# Side-chain changes in a minibinder against a bacterial MIP18 family-like protein

The target was a bacterial MIP18 family-like domain-containing protein.

Target sequence: MTDTAAKGPERSGGPSPEEVRKALRQVRDPEINLNIIDLGLVYDIEVNEGNVDIKMTLTSPGCPAGPEILSEAEQVVRGLEGVKQVNIDLVWEPYWTPERIDPKIRAFMGF

Starting binder sequence: QSFADRFYANVMRIVREYGPEAPRKLLAFMLRIAAWEVRKQKAESDSPETRRTLRQLRRNLRRLRRALRRNGVADRELDREIDETLRALN

In silico complex, binder last:
């Protein structure tokens, strides 16, 4: 008669910002084939009890891959255990420049 | 070592390391960064040193087009990016 509830404690308040950042490394700019973290596109990650707020940009306002990148970022983060909501705030200040690329990647490219 | 020489050396390092499997989209991105650097340097300075570096880059881009073909890496996107970087030099 008692309906055994699913284990609620498995969802212990959502992922850490570090776990979100790690998941976002799966998201690549298809025009560049580098992940959005290494490109320096993610400016901020805040997590509050399963609510994930991401501030990010694109390499230019006219980036043709923009909608795909934003959709994939939302999708991978929503797939993390404990995530309730995902809000991606697309911003243009500060503008992205190649200097935002991860230093190891920049060094590899010679910049 | 000038920007023009570092750019060429690093592109060719990737091409030689990976051969025909060189990551074309990464190479195209490096070319877009080169174009951005050209526009930045032209906006900041018209010195003899800047002009010399940009002339060297033009020569290196033409060499690069041939090298990419010889190594089986060339494609339409890379050719377009080389042309756009050359156009930024004008």
């Amino acid at each position: 008669m008692t309906d055994t509830a699913a284990k609620g404690p498995e969802r212990s308040g959502g992922p850490s910002p570090e776990e979100v950042r790690k998941a976002l490394r799966q998201v690549r700019d298809p025009e560049i084939n580098l992940n959005i973290i290494d490109l320096g596109l993610v400016y901020d990650i805040e997590v509050n009890e399963g609510n994930v707020d991401i501030k990010m940009t694109l390499t230019s306002p006219g980036c043709p891959a923009g909608p795909e990148i934003l959709s994939e970022a939302e999708q991978v983060v929503r797939g993390l255990e404990g995530v309730k909501q995902v809000n991606i705030d697309l911003v243009w200040e500060p503008y992205w420049t190649p200097e935002r690329i991860d230093p190891k990647i920049r060094a590899f490219m010679g910049f | 070592q000038s920007f023009a020489d570092r750019f060429y050396a690093n592109v060719m390092r990737i091409v030689r390391e990976y051969g025909p499997e060189a990551p074309r989209k990464l190479l195209a991105f490096m070319l877009r960064i080169a174009a951005w650097e050209v526009r930045k340097q032209k906006a900041e300075s018209d010195s003899p040193e800047t002009r010399r570096t940009l002339r060297q880059l033009r020569r290196n881009l033409r060499r690069l087009r041939r090298a990419l073909r010889r190594n089986g890496v060339a494609d339409r996107e890379l050719d377009r990016e080389i042309d756009e970087t050359l156009r930024a030099l004008n």

All structures and binding outcomes here were computed predictions, not laboratory measurements.

## 1. N10V

Relative to the starting design, the first parent, N10V greatly weakened the predicted association. In the binder's first helix, N10 had rested against target M109 and G110, whereas the variant could not be placed reliably on the target. Valine branches close to the backbone, which may have suited this helical site poorly.

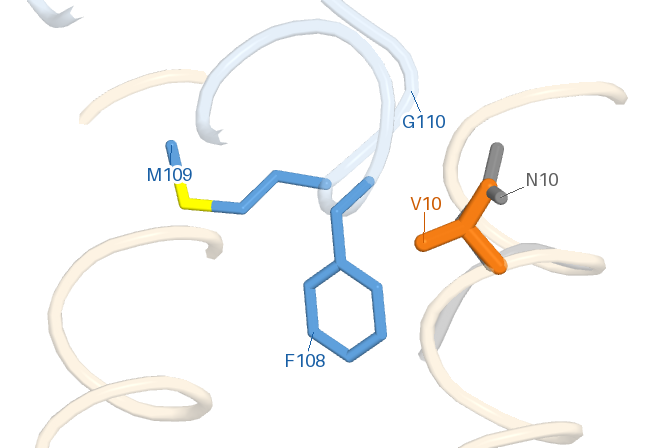
N10V overlaid on the parent's pose, with the old side chain gray, the new one orange, and target F108, M109 and G110 blue. Here and below, any dashes link polar atoms that lie close in one sampled model; only those that persist from model to model count as bonds in the text.

## 2. I33W

Following I33W, the binder was expected to bind far less tightly. I33, in its second helix, had nestled among the nonpolar target residues P98, M109 and F111. No dependable complex emerged with tryptophan, whose double ring was probably too large for that space.

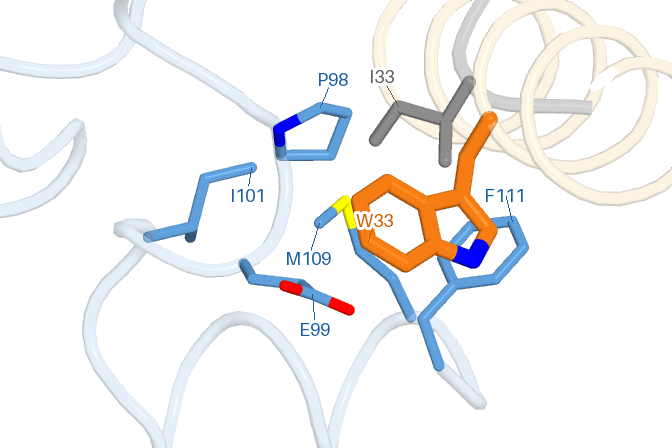
I33W laid onto the parent's pose, near target P98, I101, M109 and F111.

## 3. R13E

For R13E, the predicted outcome was a loss of affinity. R13, in the binder's first helix, had leaned on target F108 and hydrogen-bonded to its backbone. Glutamate is shorter and cannot donate such a bond, a possible cause of the loss, although the variant's placement was too uncertain to check this.

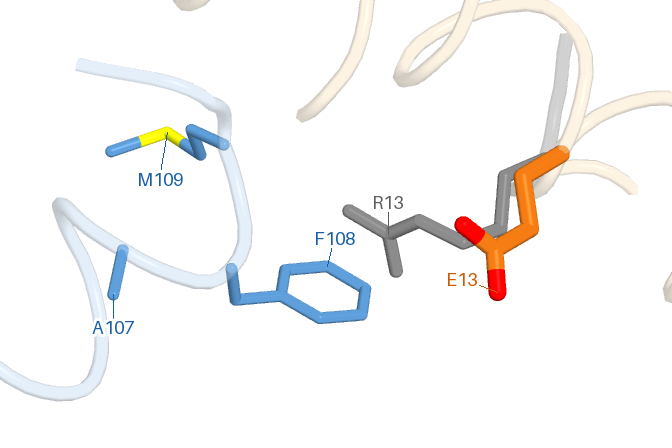
R13E beside target A107, F108 and M109.

## 4. I33K

As a result of I33K, predicted affinity fell sharply. The binder's isoleucine had met target P98, M109 and F111, and the variant had no trustworthy bound arrangement. Burying a charge among these residues was probably costly. Together with I33W, this suggested that both size and nonpolar character mattered here.

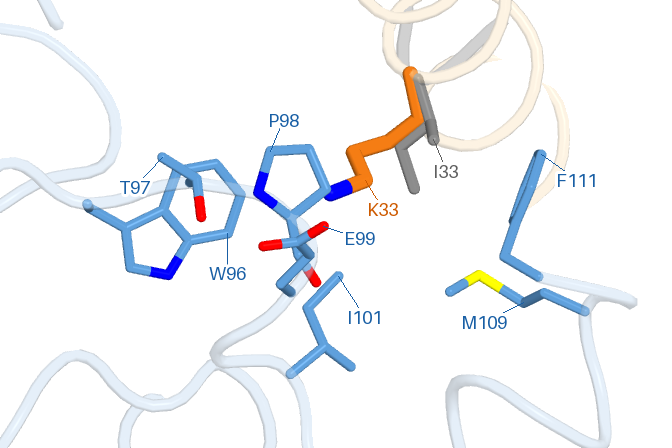
I33K superimposed on the parent's pose, with target P98, I101, M109 and F111.

## 5. F29D

It seemed from the prediction that F29D left affinity lower. From the binder's second helix, F29 had reached into a hydrophobic patch formed by target I32, L34, L39, W96, I101 and M109. The variant's position was unresolved, but a short, charged aspartate would presumably cover little of that surface and be costly to strip of water.

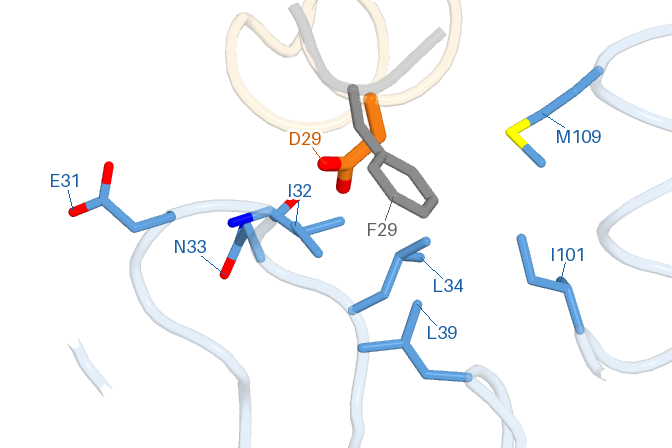
F29D set on the parent's pose, among target I32, L34, L39, I101 and M109.

## 6. F3M

The binder was changed by F3M, and a large enhancement of predicted binding followed. In the first helix, methionine lay against target F111, just as phenylalanine had.

The differences appeared elsewhere. Binder N10 and R32 gained hydrogen bonds to the backbones of target F108 and T59, respectively, and binder I33 reached target I101. Meanwhile, binder N10 left target G110, binder R13 lost its hydrogen bond to target F108, and binder I14 lost touch with that same residue. The flexible methionine may have let the helices settle differently than the rigid ring allowed. This variant became the parent.

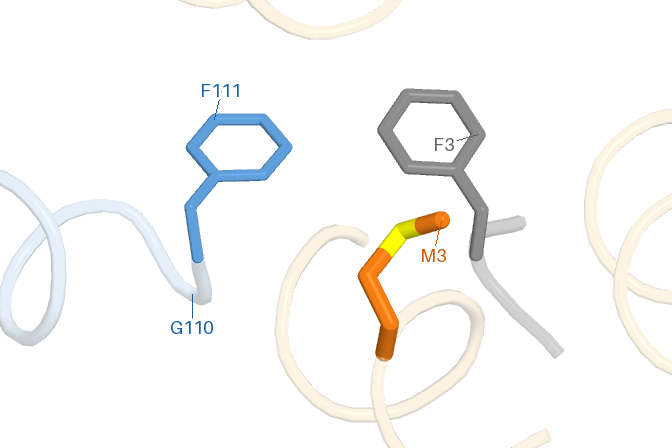
F3M next to target G110 and F111.

## 7. F7Y and F29I

Relative to the new parent, F7Y with F29I greatly weakened the modelled association. Binder F7, in the first helix, had touched target F111, while binder F29 had met target I32, L39, W96 and I101. No reliable complex was obtained. Either the added hydroxyl or the loss of a ring's reach could have been responsible.

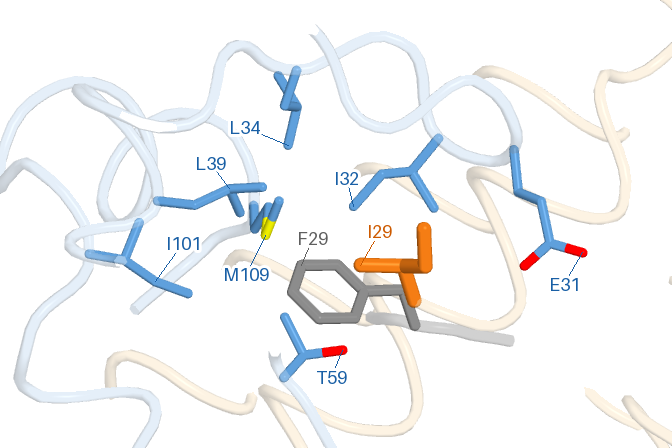
F29I overlaid on the parent's pose, near target I32, L39 and I101.

## 8. L26K and F29W

Following L26K and F29W, the binder was predicted to hold the target much less tightly. In its second helix, L26 had only grazed target I32, while F29 had occupied the hydrophobic patch. With the variant's placement uncertain, a charge at the patch's rim and an oversized ring within it were both plausible causes.

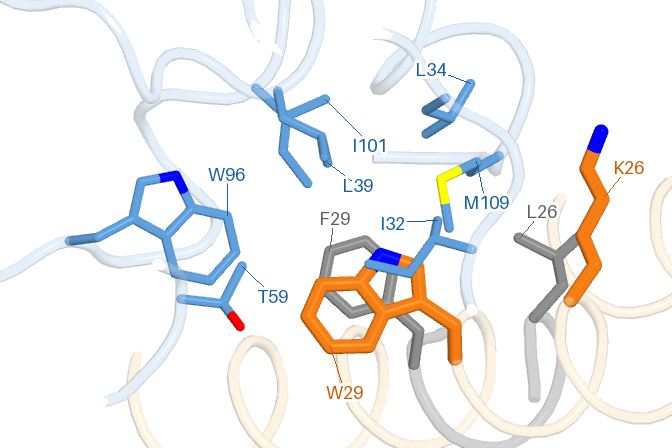
L26K and F29W with target I32, L34, L39, W96 and I101.

## 9. R32F

For R32F, the computed outcome was a large loss of affinity. R32, in the binder's second helix, had hydrogen-bonded to the backbone of T59 in a target loop. The variant found no convincing position, perhaps because a rigid, nonpolar ring fitted poorly where a flexible, polar chain had approached the backbone.

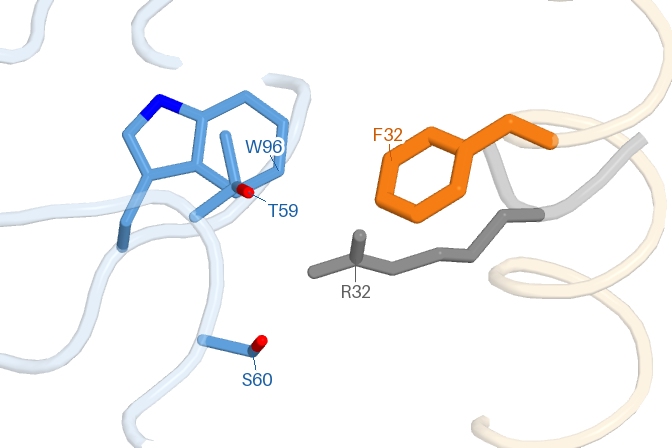
R32F near target T59, S60 and W96.

## 10. F29E

As a result of F29E, modelled affinity dropped steeply. The binder's ring had contacted target I32, L39, W96 and I101, and no credible complex formed with glutamate. Although longer than the aspartate tried earlier, it probably posed the same problem of a charge in oily surroundings.

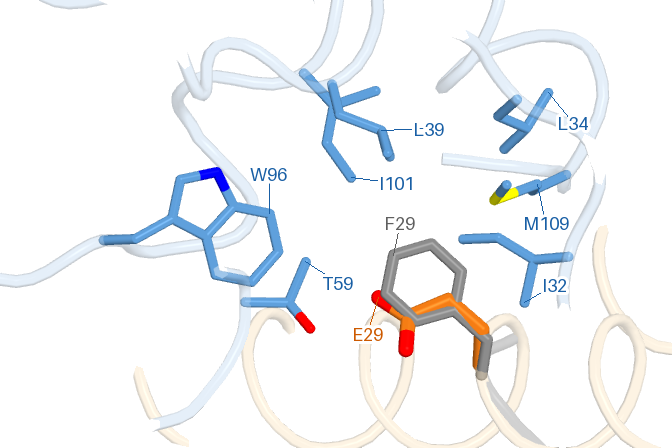
F29E placed on the parent's pose, among target I32, L39, W96 and I101.

## 11. K25Y

K25Y appeared to leave predicted affinity far lower. K25, in the binder's second helix, had lain against target E31, putting a positive side chain beside a negative one. Tyrosine removed that charge and added bulk. Either might have mattered, but the variant's contacts could not be established.

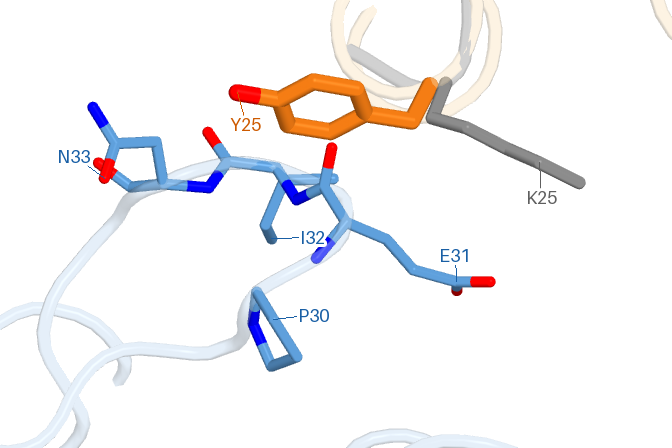
K25Y laid onto the parent's pose, beside target P30, E31 and I32.

## 12. E37R

The binder was changed by E37R, and predicted binding was severely impaired. E37, in its second helix, had formed a salt bridge with target R106 and touched target F111. Arginine's broad, positive end may have been hard to accommodate beside another arginine, though there was no reliable complex to confirm it.

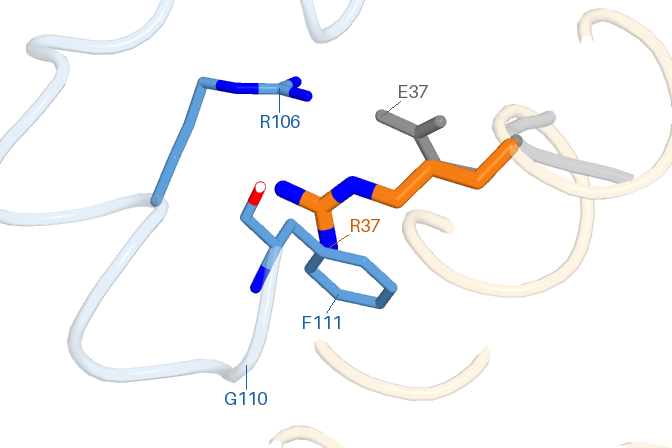
E37R superimposed on the parent's pose, with target R106, G110 and F111.

## 13. E21N

Relative to the parent, E21N strengthened the predicted association. This position lay in a binder loop, and neither glutamate nor asparagine made lasting contact with the target, so the contacts did not explain the gain. The change was carried forward alongside F3M.

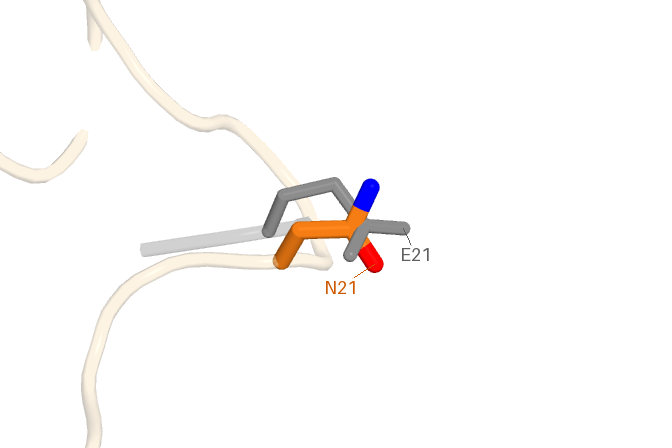
E21N, with no target residue near enough to be drawn.

## 14. K25Y and F29L

Following K25Y and F29L, much looser binding was expected. Binder K25 had adjoined target E31, and binder F29 had met target I32, L39, W96, I101 and M109. The variant could not be positioned with confidence. Because K25Y alone had already been damaging, this pair said little about whether leucine could replace the ring.

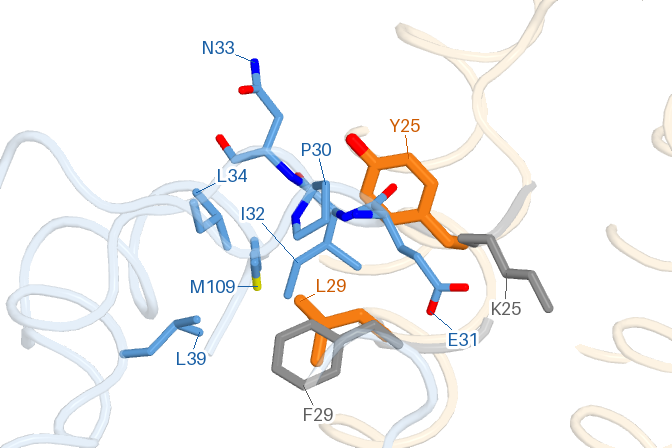
K25Y and F29L set on the parent's pose, near target E31, I32, L39 and M109.

## 15. N10A and I14L

For N10A with I14L, both in the first helix, the predicted outcome was a gain of affinity. Binder A10 kept the contact with target M109 but gave up asparagine's hydrogen bond to the target F108 backbone. Binder L14 brushed target F108, where isoleucine had made no steady contact. The bond from binder R32 to target T59 also disappeared, so neither hydrogen bond seemed essential.

Alanine and leucine both favor helices more than the residues they replaced and may have steadied this one, though their contributions could not be separated. Both were kept in the new parent.

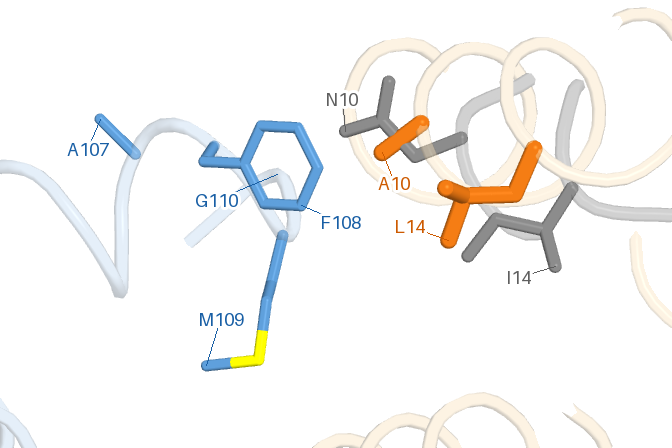
N10A and I14L alongside target F108, M109 and G110.

## 16. W36Y and E37K

After W36Y and E37K, both in the second helix, predicted affinity roughly held. Binder Y36 kept tryptophan's contacts with target T97, P98 and E99 and added a hydrogen bond to the last. Binder K37 still touched target F111, but the salt bridge to target R106 was gone. Elsewhere, binder R13 came to rest against target F108. Gains and losses may have cancelled, or the bridge may have mattered little. The parent was retained.

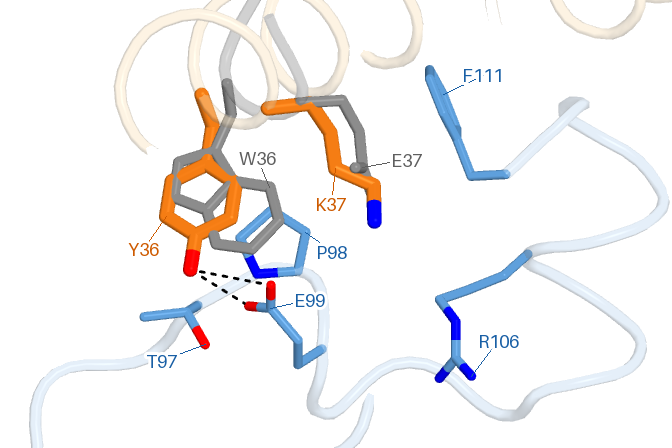
W36Y and E37K with target T97, P98, E99, R106 and F111.

## 17. A10Y

It seemed that A10Y left computed affinity much lower. Tyrosine kept alanine's contact with target M109 and added target F108, while binder R6 gained a hydrogen bond to the target G110 backbone. These added contacts did not account for the loss. Considered with N10V, the result suggested that this site tolerated bulk, or branching near the backbone, poorly.

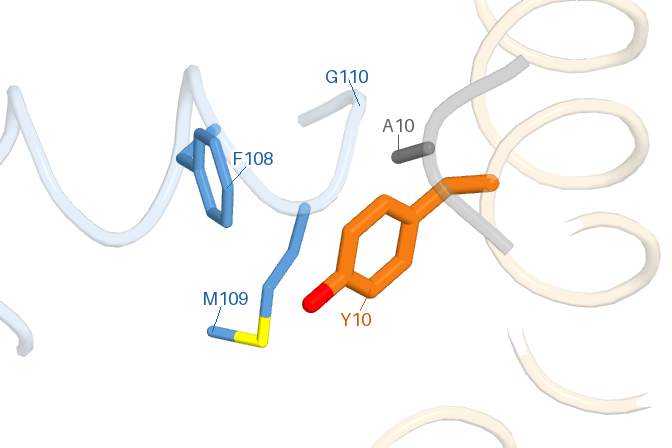
A10Y beside target F108, M109 and G110.

## 18. F7Y

The binder was changed by F7Y alone, and a large impairment of predicted binding followed. Binder F7 had rested on target F111, and the variant yielded no dependable complex. Tyrosine added only a hydroxyl, which may have been crowded or lacked a polar partner. This change could therefore have sufficed for the earlier loss with F29I, leaving isoleucine's own effect unknown.

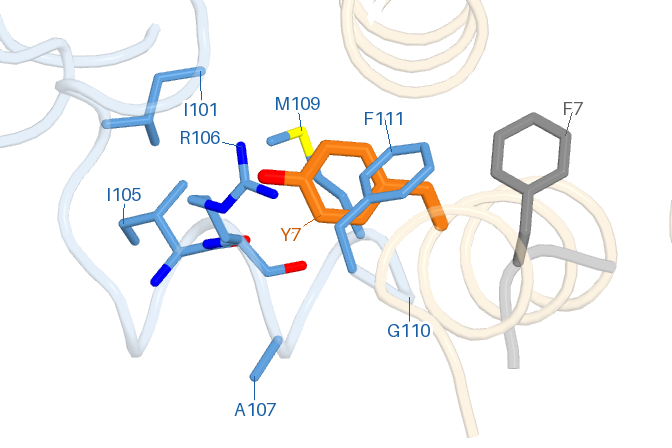
F7Y overlaid on the parent's pose, near target M109, G110 and F111.

## What the predictions favored

The best design was variant 15, which carried F3M, N10A, I14L and E21N and was predicted to bind far better than the start.

Final binder sequence: QSMADRFYAAVMRLVREYGPNAPRKLLAFMLRIAAWEVRKQKAESDSPETRRTLRQLRRNLRRLRRALRRNGVADRELDREIDETLRALN

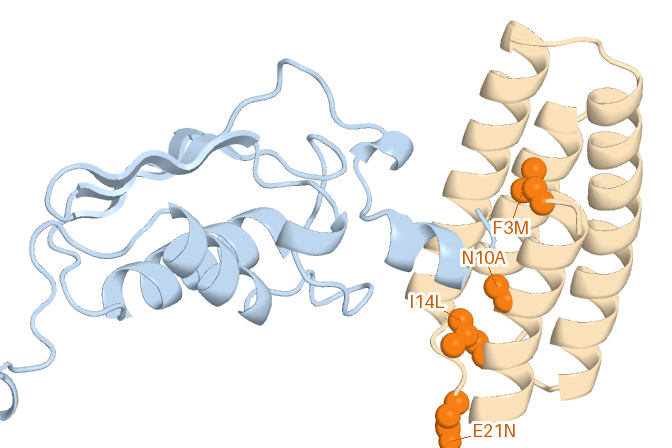
The final complex, with the target pale blue, the binder pale orange and the side chains that differ from the start as orange spheres.

The predictions favored a closely fitted hydrophobic center on the binder's second helix. Phenylalanine at position 29 covered target I32, L34, L39, W96, I101 and M109, while isoleucine at 33 met target P98, I101, M109 and F111, supported by binder M30 and A34. An aromatic residue at 36 lay along target T97 to E99. Around this center, binder K25, E37 and K40 formed salt bridges with target E31, R106 and E99, respectively, although position 40 was never varied and one variant lost the bridge at 37 without net cost.

On the first helix, the predictions preferred methionine at 3 and phenylalanine at 7 against target F111, a small alanine at 10 together with leucine at 14, and arginine at 13 by the target F108 backbone. In the binder's loop, they preferred asparagine to glutamate at 21.

The changes to avoid, by these predictions, were acidic residues at 13 or 29, lysine or tryptophan at 33, valine or tyrosine at 10, tyrosine at 7 or 25, phenylalanine at 32 and arginine at 37.